# Fitting an antibody to a DUF448 protein

How do you grip a surface that mixes oily side chains, charged groups and exposed loop backbone? Nonpolar patches favor close packing, while a polar group that gives up its water needs a partner in return. That is the problem posed by this site on a DUF448 domain-containing protein from Actinomycetes.

Here is the target: MFKGAKMGAIRRCLGCRESDAVENLLRCVAKENRVVVDGKAKETGRGAWVHLNFECLSLSLTRRAWSRALKQGSQLDCSELNDLSRSPDLAKNRLNG

And here is our starting antibody Fv: VH: QVQLQESGPGLVAPSQSLSITCTVSGFYFYVATLNWVRQPPGKGLEWLGMINVYEQKSYNSALKSRLSISKDNSKSQVFLKMNSLHTDDTARYYCARSLQRLIVYWGQGTTLTVSS VL: DIVLTQSPASLSASVGETVTITCRASGNINKYLAWYQQKQGKSPQLLVYYASKLKDGVPSRFSGSGSGTQYSLKINSLQPEDFGSYYCQHYLQYPLTFGGGTKLEIK

A model of the two together, with the target as the first chain:
């Protein structure tokens, strides 16, 4: 069962709630009570999508948005996404798509 | 702190193949989209292709049959291969980081000369 | 593929003058248009994105404008450091393409 999306497919960002092509979004899944980036589009199960920028990552992290989107009953560990949001190439970045 | 550094062979004979490596630091490589762009001496910029987090690729339409882009997340490296080189492939080759298709960070480039 | 036609191909101007460079797209690119500056022997650097937004650190004498298929970069009161080459690029969709460039030379 293939879980990734082909280039050009449209998904909604969990942060800003705007739709975009999947090549502009990170697909994330729940794995062992953590939100992890599905970097090879191989993970089975429900995924959700977020823009790789400071604002969208931050918005996705300020509520239990990931738990709801991934249909998990408990709060998920979002440390990977939090680390990405602080990356030097994204921090204080004004380049929003 | 964001750095992209290209390395390649410098001089290659016609009909042979090119392999250039871009080594990256200062951001999380595994989620990044990396691009290759070239510039022949005295001429303009030409986008060659990209690879994203999913290892999806897109190539310059005119060159696509000769190009291959790949990456190694463990080494934070992206690779450009180009087959069947011509003297017209003489150029400076750049590695570049994009955010949502917008190219923002550029390496210094490496020069390839195709000559017998 | 979207083709960008940039004009003029070259331009001579004096320090203090105002110049405008244009970029025409073969189809609607919805303001997904960037401008790059390249000084002799250096890598390109982003000046403007989304048609009119200045990257941080770019002097306010640079301004971008346009929509649809017609875009321009204006440089007010040219300074010595502004001479070099300028490129437009669209990023609406893959493949990405650059305009042919404009070489801005001191008169």
């Amino acid at each position: 069962m293939f879980k990734g999306a082909k280039m050009g497919a449209i998904r909604r960002c969990l942060g800003c709630r705007e739709s975009d092509a999947v090549e502009n979004l990170l697909r994330c899944v729940a794995k062992e009570n953590r939100v992890v980036v599905d970097g090879k589009a191989k993970e089975t199960g429900r995924g959700a999508w977020v823009h790789l920028n400071f604002e969208c990552l931050s918005l996705s992290l300020t509520r239990r948005a990931w738990s709801r989107a991934l249909k998990q009953g408990s709060q998920l560990d979002c440390s990977e996404l939090n680390d990405l949001s602080r990356s030097p190439d994204l921090a204080k970045n004004r380049l929003n798509g | 702190q964001v750095q992209l550094q290209e390395s390649g062979p410098g001089l290659v004979a016609p009909s042979q193949s090119l392999s250039i490596t871009c080594t990256v630091s200062g951001f999380y490589f595994y989620v990044a989209t990396l691009n290759w762009v070239r510039q022949p001496p005295g001429k303009g910029l030409e986008w060659l292709g990209m690879i994203n987090v999913y290892e999806q690729k897109s190539y310059n339409s005119a060159l696509k049959s000769r190009l291959s882009i790949s990456k190694d997340n463990s080494k934070s490296q992206v690779f450009l291969k180009m087959n069947s080189l011509h003297t017209d492939d003489t150029a400076r080759y750049y590695c570049a980081r994009s955010l949502q298709r917008l190219i923002v960070y550029w390496g210094q480039g490496t020069t390839l000369t195709v000559s017998s | 593929d979207i083709v960008l036609t940039q004009s003029p191909a070259s331009l001579s101007a004096s320090v203090g003058e105002t110049v405008t460079i244009t970029c025409r797209a073969s189809g609607n690119i919805n303001k997904y248009l960037a401008w790059y500056q390249q000084k002799q022997g250096k890598s390109p650097q982003l000046l403007v994105y989304y048609a009119s937004k200045l990257k941080d650190g770019v002097p306010s004498r640079f301004s971008g404008s346009g929509s649809g298929t017609q875009y321009s970069l204006k440089i007010n009161s040219l300074q010595p450091e502004d001479f070099g080459s300028y490129y437009c690029q669209h990023y609406l969709q893959y493949p990405l393409t650059f305009g042919g460039g404009t070489k801005l030379e001191i008169k």

Every structure and binding effect here is computed rather than measured. Numbering runs sequentially along each chain, with no antibody scheme, and binder residues are marked VH or VL. We compare each variant with the current lead, initially the starting design.

## 1. VH Y28L + Y105R

This variant comes out far behind in the prediction. In the lead, VH Y28 in CDR-H1 lies against target D83, L84 and S87, while VH Y105 in CDR-H3 rests on target D89. Arginine looks like a natural partner for that aspartate, but the variant has no reliable pose, and losing either ring could be responsible.

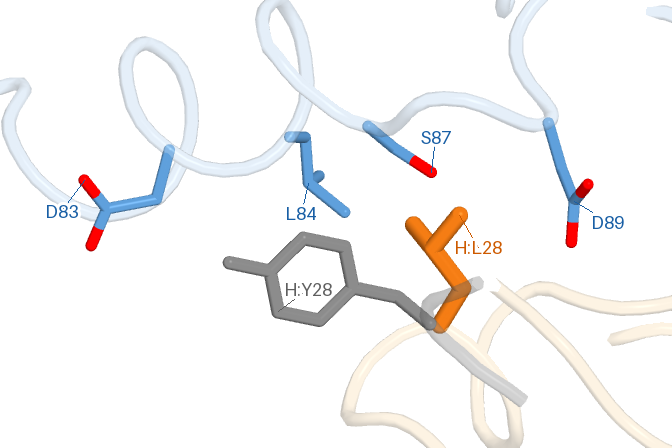
VH Y28L near target D83, L84, S87 and D89, with the old side chain gray, the new one orange and the target blue. In every panel, a dashed line is a polar contact in that particular model; the text follows the consensus of the predictions, so the two can differ.

## 2. VH Y30D + L99A

The prediction puts this pair well behind, with its placement uncertain. VH Y30 packs against target V37 and L84 and hydrogen-bonds to target E80, so aspartate would bring like charges together. In CDR-H3, alanine probably cannot reach target L90 and L95 as VH L99 does.

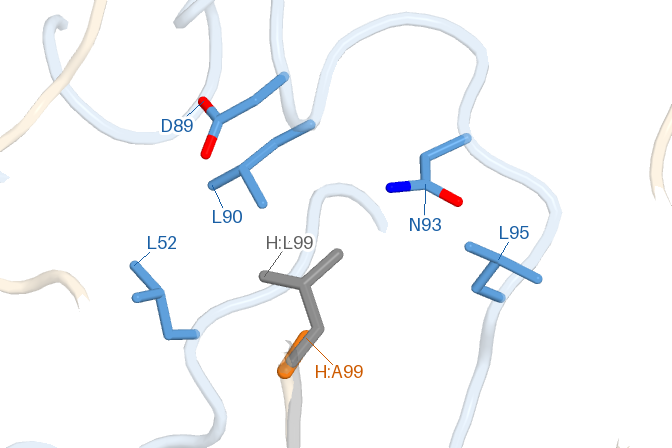
VH L99A overlaid on the lead's pose, near target L52, L90 and L95.

## 3. VH G26W + L99Y

Here the predicted result falls far behind. VH G26 only grazes target S87, P88 and D89, and VH L99 meets target leucines. Both swaps add bulky rings that may not fit, although without a dependable pose we cannot point to a clash.

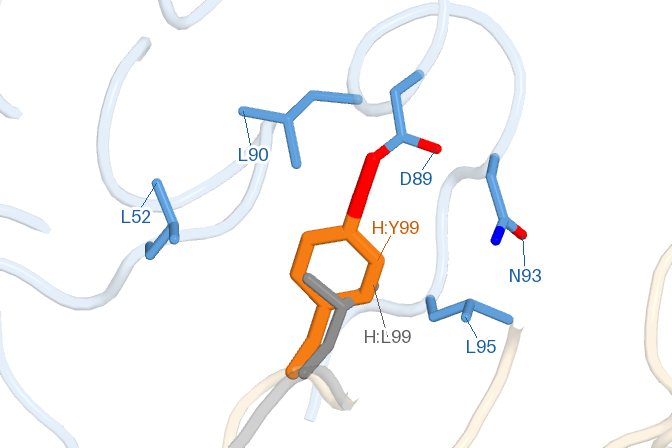
VH L99Y beside target L52, L90 and L95.

## 4. VH Y28K + K57W

These swaps leave the variant a long way behind in the prediction. Lysine could in principle pair with target D83, but it lacks the flat face that VH Y28 offers target L84. VH K57, in CDR-H2, only brushes target M7. No clear arrangement emerges for either replacement.

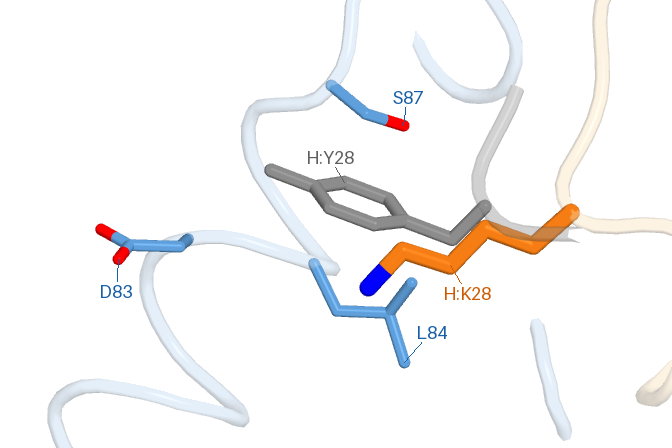
VH Y28K with target D83, L84 and S87.

## 5. VH Y30T + R101N

The modelled variant finishes far behind, without a settled pose. Threonine keeps a hydroxyl, but is probably too short to reach target E80 as VH Y30 does. Likewise, asparagine can form hydrogen bonds, yet may not span the distance from VH R101 to its partner, target N24.

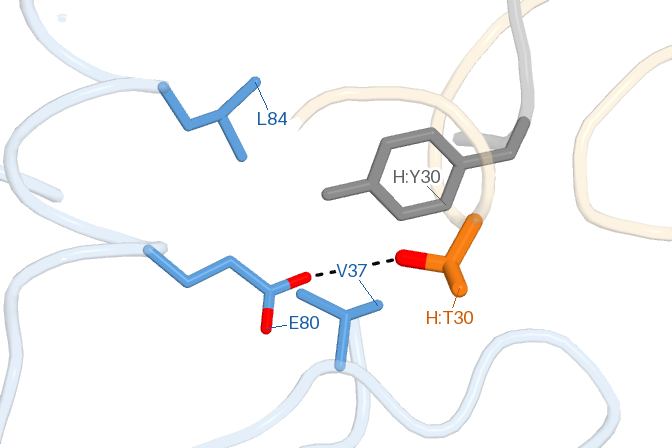
VH Y30T near target V37, E80 and L84.

## 6. VH R97K + R101M

In the prediction, this variant trails by a wide margin. VH R97 forms a salt bridge with target D89, and lysine preserves the charge while changing its geometry. Methionine cannot reproduce the hydrogen bond from VH R101 to target N24. The pose is unresolved, and we cannot divide the blame.

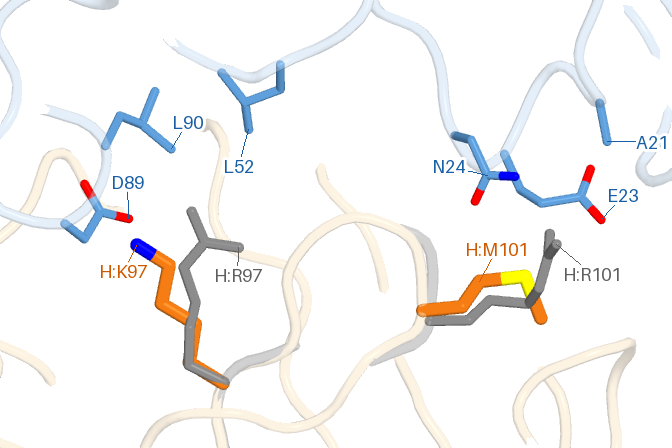
VH R97K + R101M overlaid on the lead's pose, with target E23, N24 and D89.

## 7. VH Y54F + V104M

This pair lands far behind in the prediction and gives no trustworthy pose. VH Y54, in CDR-H2, packs against target R27 and G39 and hydrogen-bonds to the backbone of target L25 and R27. Phenylalanine removes its hydroxyl, a plausible cost. However, methionine also lengthens VH V104, which sits against target L95.

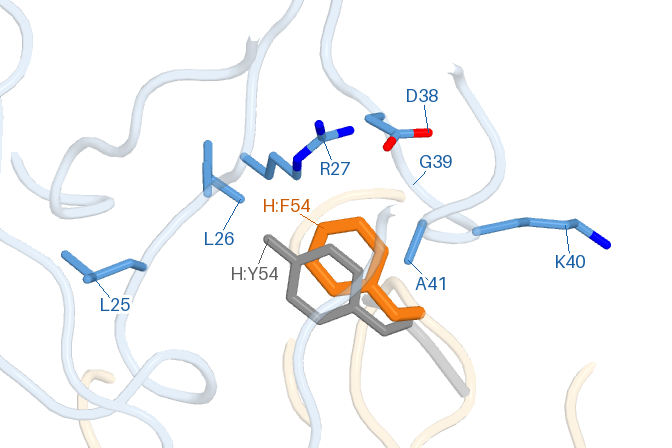
VH Y54F overlaid on the lead's pose, beside target L25, R27 and G39.

## 8. VH Y30R + N52Y

The calculation places this variant well behind. Arginine at VH 30 might complement target E80, but sacrifices the ring lying on target V37 and L84. VH N52 makes only glancing contact with target E23, and tyrosine would need more room. Neither new side chain can be placed with confidence.

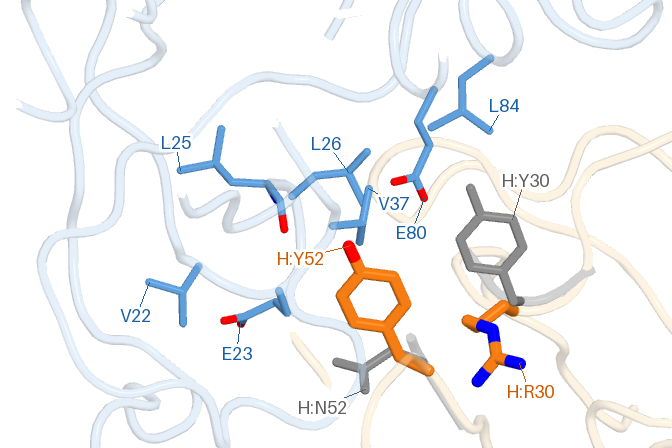
VH Y30R + N52Y overlaid on the lead's pose, near target E23, V37, E80 and L84.

## 9. VH Q100G + VL Y91H

Predicted binding falls far behind, and the pose becomes uncertain. Glycine removes the side chain with which VH Q100 touches target N24, and may loosen CDR-H3. VL Y91, in CDR-L3, has no stable target contact, so any effect of histidine there could be indirect.

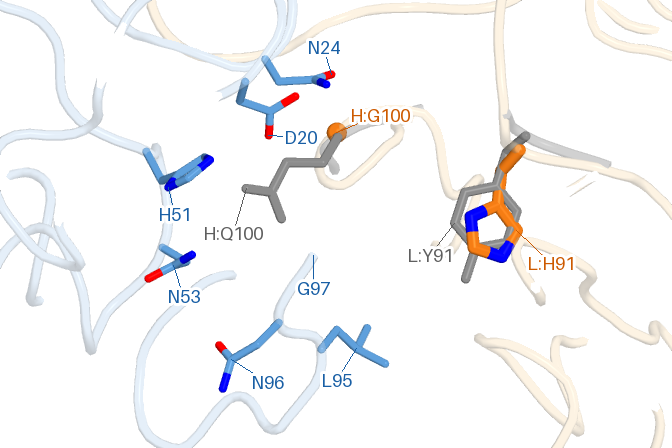
VH Q100G + VL Y91H overlaid on the lead's pose, near target N24, H51 and N53.

## 10. VH F27R + Y28R

The double arginine comes out far behind in the prediction, with no convincing pose. VH F27 rests on target D89, and VH Y28 covers target D83, L84 and S87. Nearby acids make positive charge look attractive, but it apparently does not compensate for removing these neighboring rings.

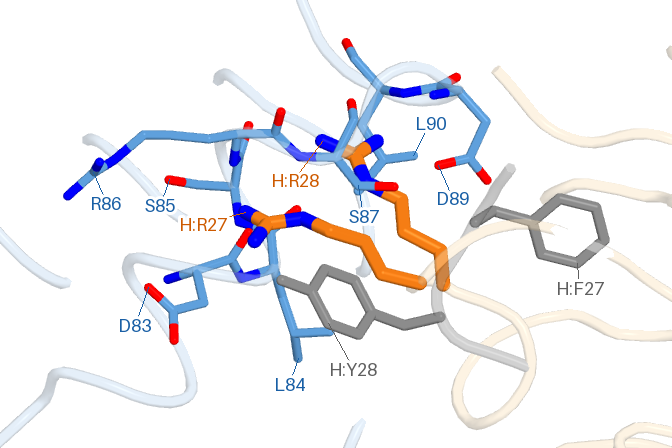
VH F27R + Y28R overlaid on the lead's pose, with target D83, L84, S87 and D89.

## 11. VH L99N + Y105T

This variant, too, is predicted to lag far behind. Asparagine puts a polar amide where VH L99 meets target L90 and L95, and threonine shrinks the surface that VH Y105 lays on target D89. Poorer packing is a reasonable guess, though no firm pose supports it.

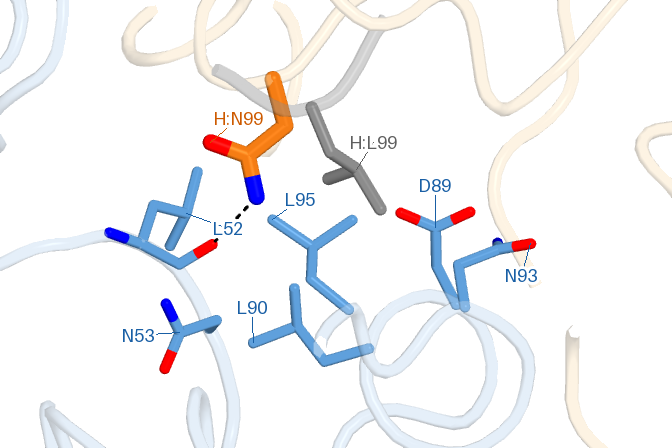
VH L99N near target L52, L90 and L95.

## 12. VH V53L + Q56M

This pair comes out ahead in the prediction and becomes the current lead. Both swaps lie in CDR-H2. VH V53 only skimmed target L26, V37 and G39, whereas the longer leucine packs against target L26. VH Q56 touched target M7 and hydrogen-bonded to the backbone of target A5. Methionine gives up that bond but lies along target A5, M7 and E23.

Nearby, VH N52 gains a hydrogen bond to the backbone of target E23. Contacts from VH V31 to target V37 and from VH Q100 to target N24 disappear, as does the salt bridge between VL D56 and target R94. Closer nonpolar packing plausibly outweighs these losses, but neither swap can claim the gain alone.

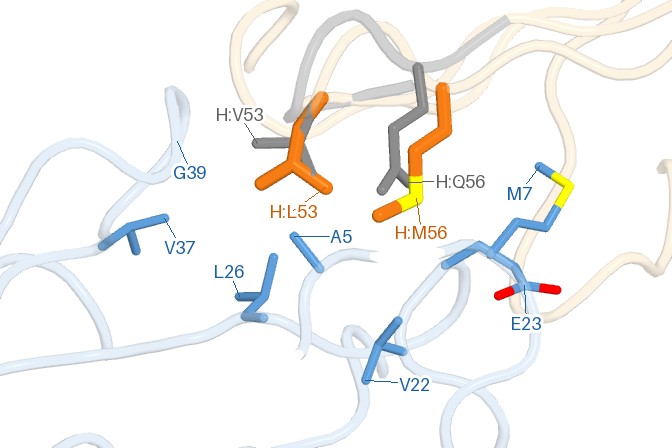
VH V53L + Q56M with target A5, M7, E23 and L26.

## 13. VH Y30F + L99G

Against the new lead, this variant is predicted to fall far behind. Phenylalanine keeps a ring for target L84 but cannot make the hydrogen bond from VH Y30 to target E80. Glycine strips away the VH L99 side chain that meets target L90 and L95. Either loss might explain why no reliable pose forms.

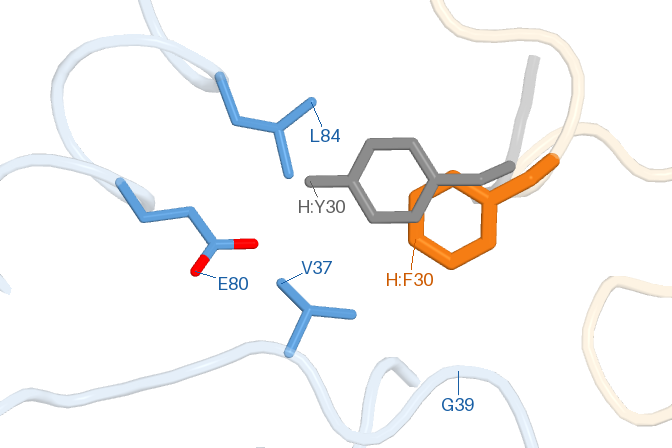
VH Y30F beside target V37, E80 and L84.

## 14. VH Y28W + L53Y

The prediction leaves this combination well behind, its pose in doubt. Tryptophan enlarges the ring facing target D83, L84 and S87, and tyrosine replaces the VH leucine that fits against target L26. Both spots may be sensitive to shape, so that extra bulk need not mean better packing.

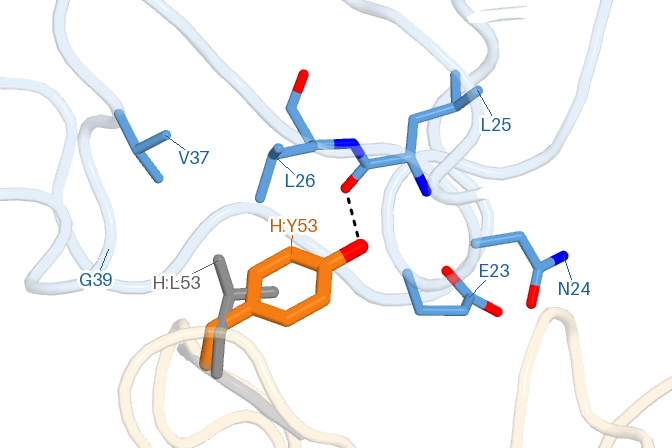
VH L53Y near target L25, L26, V37 and G39.

## 15. VL Y32R + L96Y

This variant moves ahead in the prediction, and we carry both swaps forward in the current lead. Neither position, in CDR-L1 and CDR-L3 respectively, touches the target consistently before or after.

What shifts is VH Q100, which leaves target H51, packs against target N53 and L95, and hydrogen-bonds to the L95 backbone. Meanwhile, VH E55 loses its salt bridge to target K40, and VH L99 leaves target L90. The VL swaps may reposition CDR-H3, but their own contacts do not explain the gain.

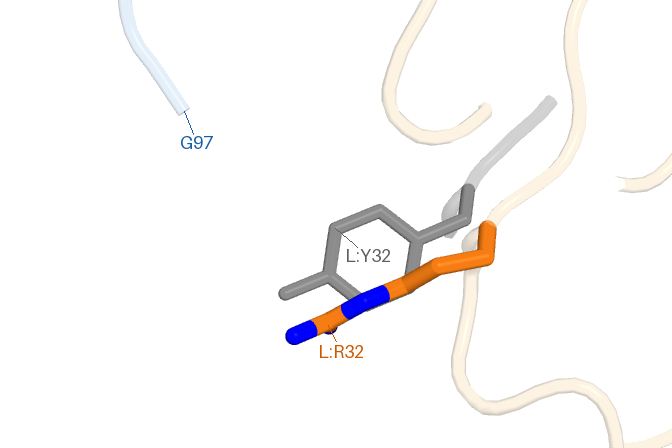
VL Y32R with target G97.

## 16. VH Y30A + L102Y

The computed outcome is far behind the lead. Alanine makes no lasting contact where VH Y30 held target E80 and L84. VH L102 only grazed target L95, and tyrosine merely brushes target A91 and N96.

VH M56 picks up target K6, but VH V31 loses target L84, VH L53 loses target L26, and VH Q100 loses its backbone hydrogen bond to target L95. The pair seems to loosen the fit across the VH loops.

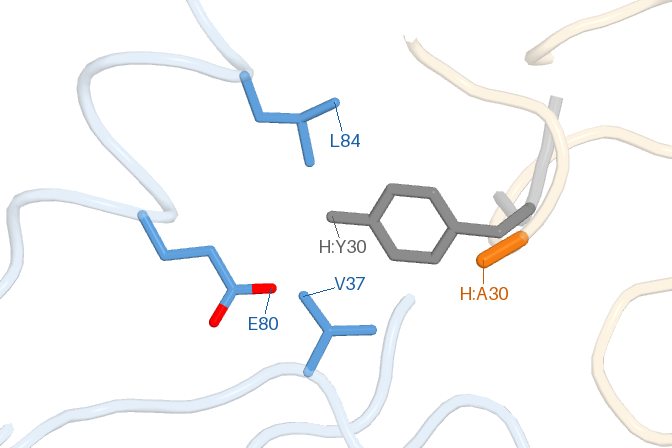
VH Y30A near target V37, E80 and L84.

## 17. VH M56G + Q100N

These shorter residues come out behind in the prediction. Glycine abandons the packing of VH M56 on target A5, M7 and E23. Asparagine, one carbon shorter than VH Q100, only skims target H51, L52, N53 and L95, without the backbone hydrogen bond. Target E23 also loses its bond to VH N52 and its contact with VL Y94. Reach probably matters, at one position or both.

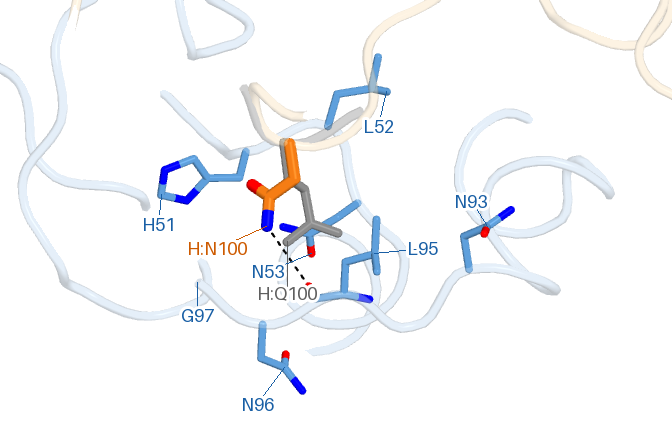
VH Q100N with target H51, L52, N53 and L95.

## 18. VH Y54W + Y105I

This variant ends up far behind in the prediction. In the lead, VH Y54 packs against target F2 and G39 and bonds to the backbone of target L25 and R27. Tryptophan instead lies against target M7, V22, E23, A41 and W49, without those bonds. Isoleucine touches target D89 and N93, but cannot keep the hydrogen bonds from VH Y105 to N93 and the D89 backbone.

VH V2, L53 and E55 gain contacts with target P88, G39 and K40, respectively. However, VH Y30 and V31 lose target L84, and VH N52 loses its bond to target E23. The new packing apparently cannot replace the old arrangement.

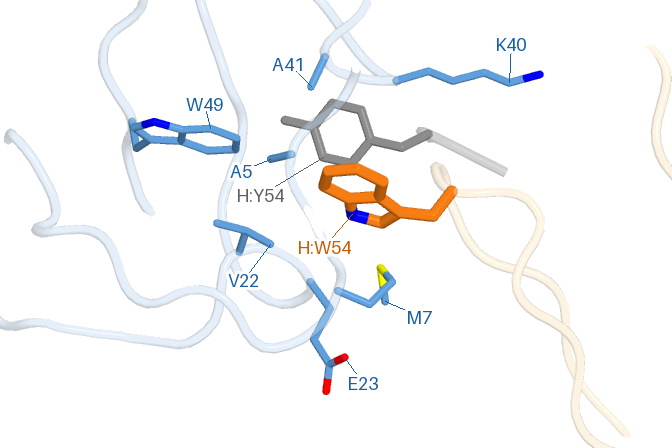
VH Y54W among target M7, V22, E23, A41 and W49.

## What this target wants from a binder

The best design combines VH V53L + Q56M with VL Y32R + L96Y. It comes out far ahead of the start in the prediction, with moderate confidence in the modelled interface.

Its sequence is: VH: QVQLQESGPGLVAPSQSLSITCTVSGFYFYVATLNWVRQPPGKGLEWLGMINLYEMKSYNSALKSRLSISKDNSKSQVFLKMNSLHTDDTARYYCARSLQRLIVYWGQGTTLTVSS VL: DIVLTQSPASLSASVGETVTITCRASGNINKRLAWYQQKQGKSPQLLVYYASKLKDGVPSRFSGSGSGTQYSLKINSLQPEDFGSYYCQHYLQYPYTFGGGTKLEIK

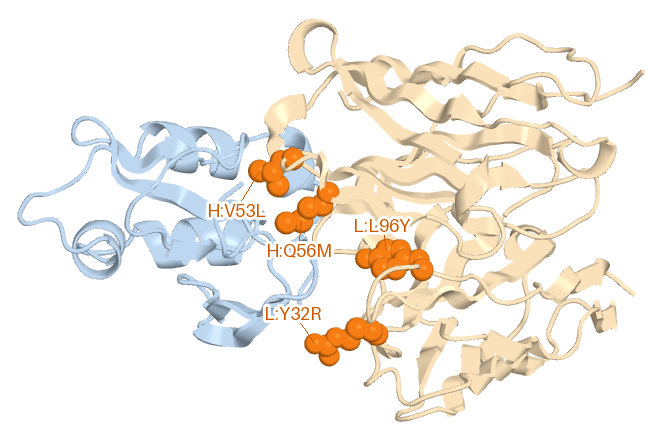
The whole final complex, with the target pale blue, the binder pale orange and side chains changed from the start as orange spheres.

Because the swaps came in pairs, individual preferences remain inferences. The predictions favor tyrosines at VH 28 and 30 to cover target L84, with VH Y30 also bonding to target E80. VH V31 adds compact nonpolar packing on target L26, L52 and L84. In CDR-H2, they favor leucine at VH 53 against target L26, tyrosine at VH 54 for the backbone of target L25 and R27, and methionine at VH 56 along target A5, M7 and E23.

In CDR-H3, the favored design has VH R97 and R101 forming salt bridges to target D89 and D20, with VH F27 and Y105 also resting on D89. It keeps leucine at VH 99, now against target N93, and glutamine at VH 100 to reach the backbone of target L95. VL Y49, K53 and K55 hydrogen-bond to the target's tail at N93 and N96, while VL R32 and Y96 may help indirectly.

The predictions argue against trading contact rings for charges just because acids are near, shortening side chains that reach a partner, or forcing larger rings into spots that already fit. They favor modest nonpolar extensions that leave the anchoring tyrosines and arginines in place.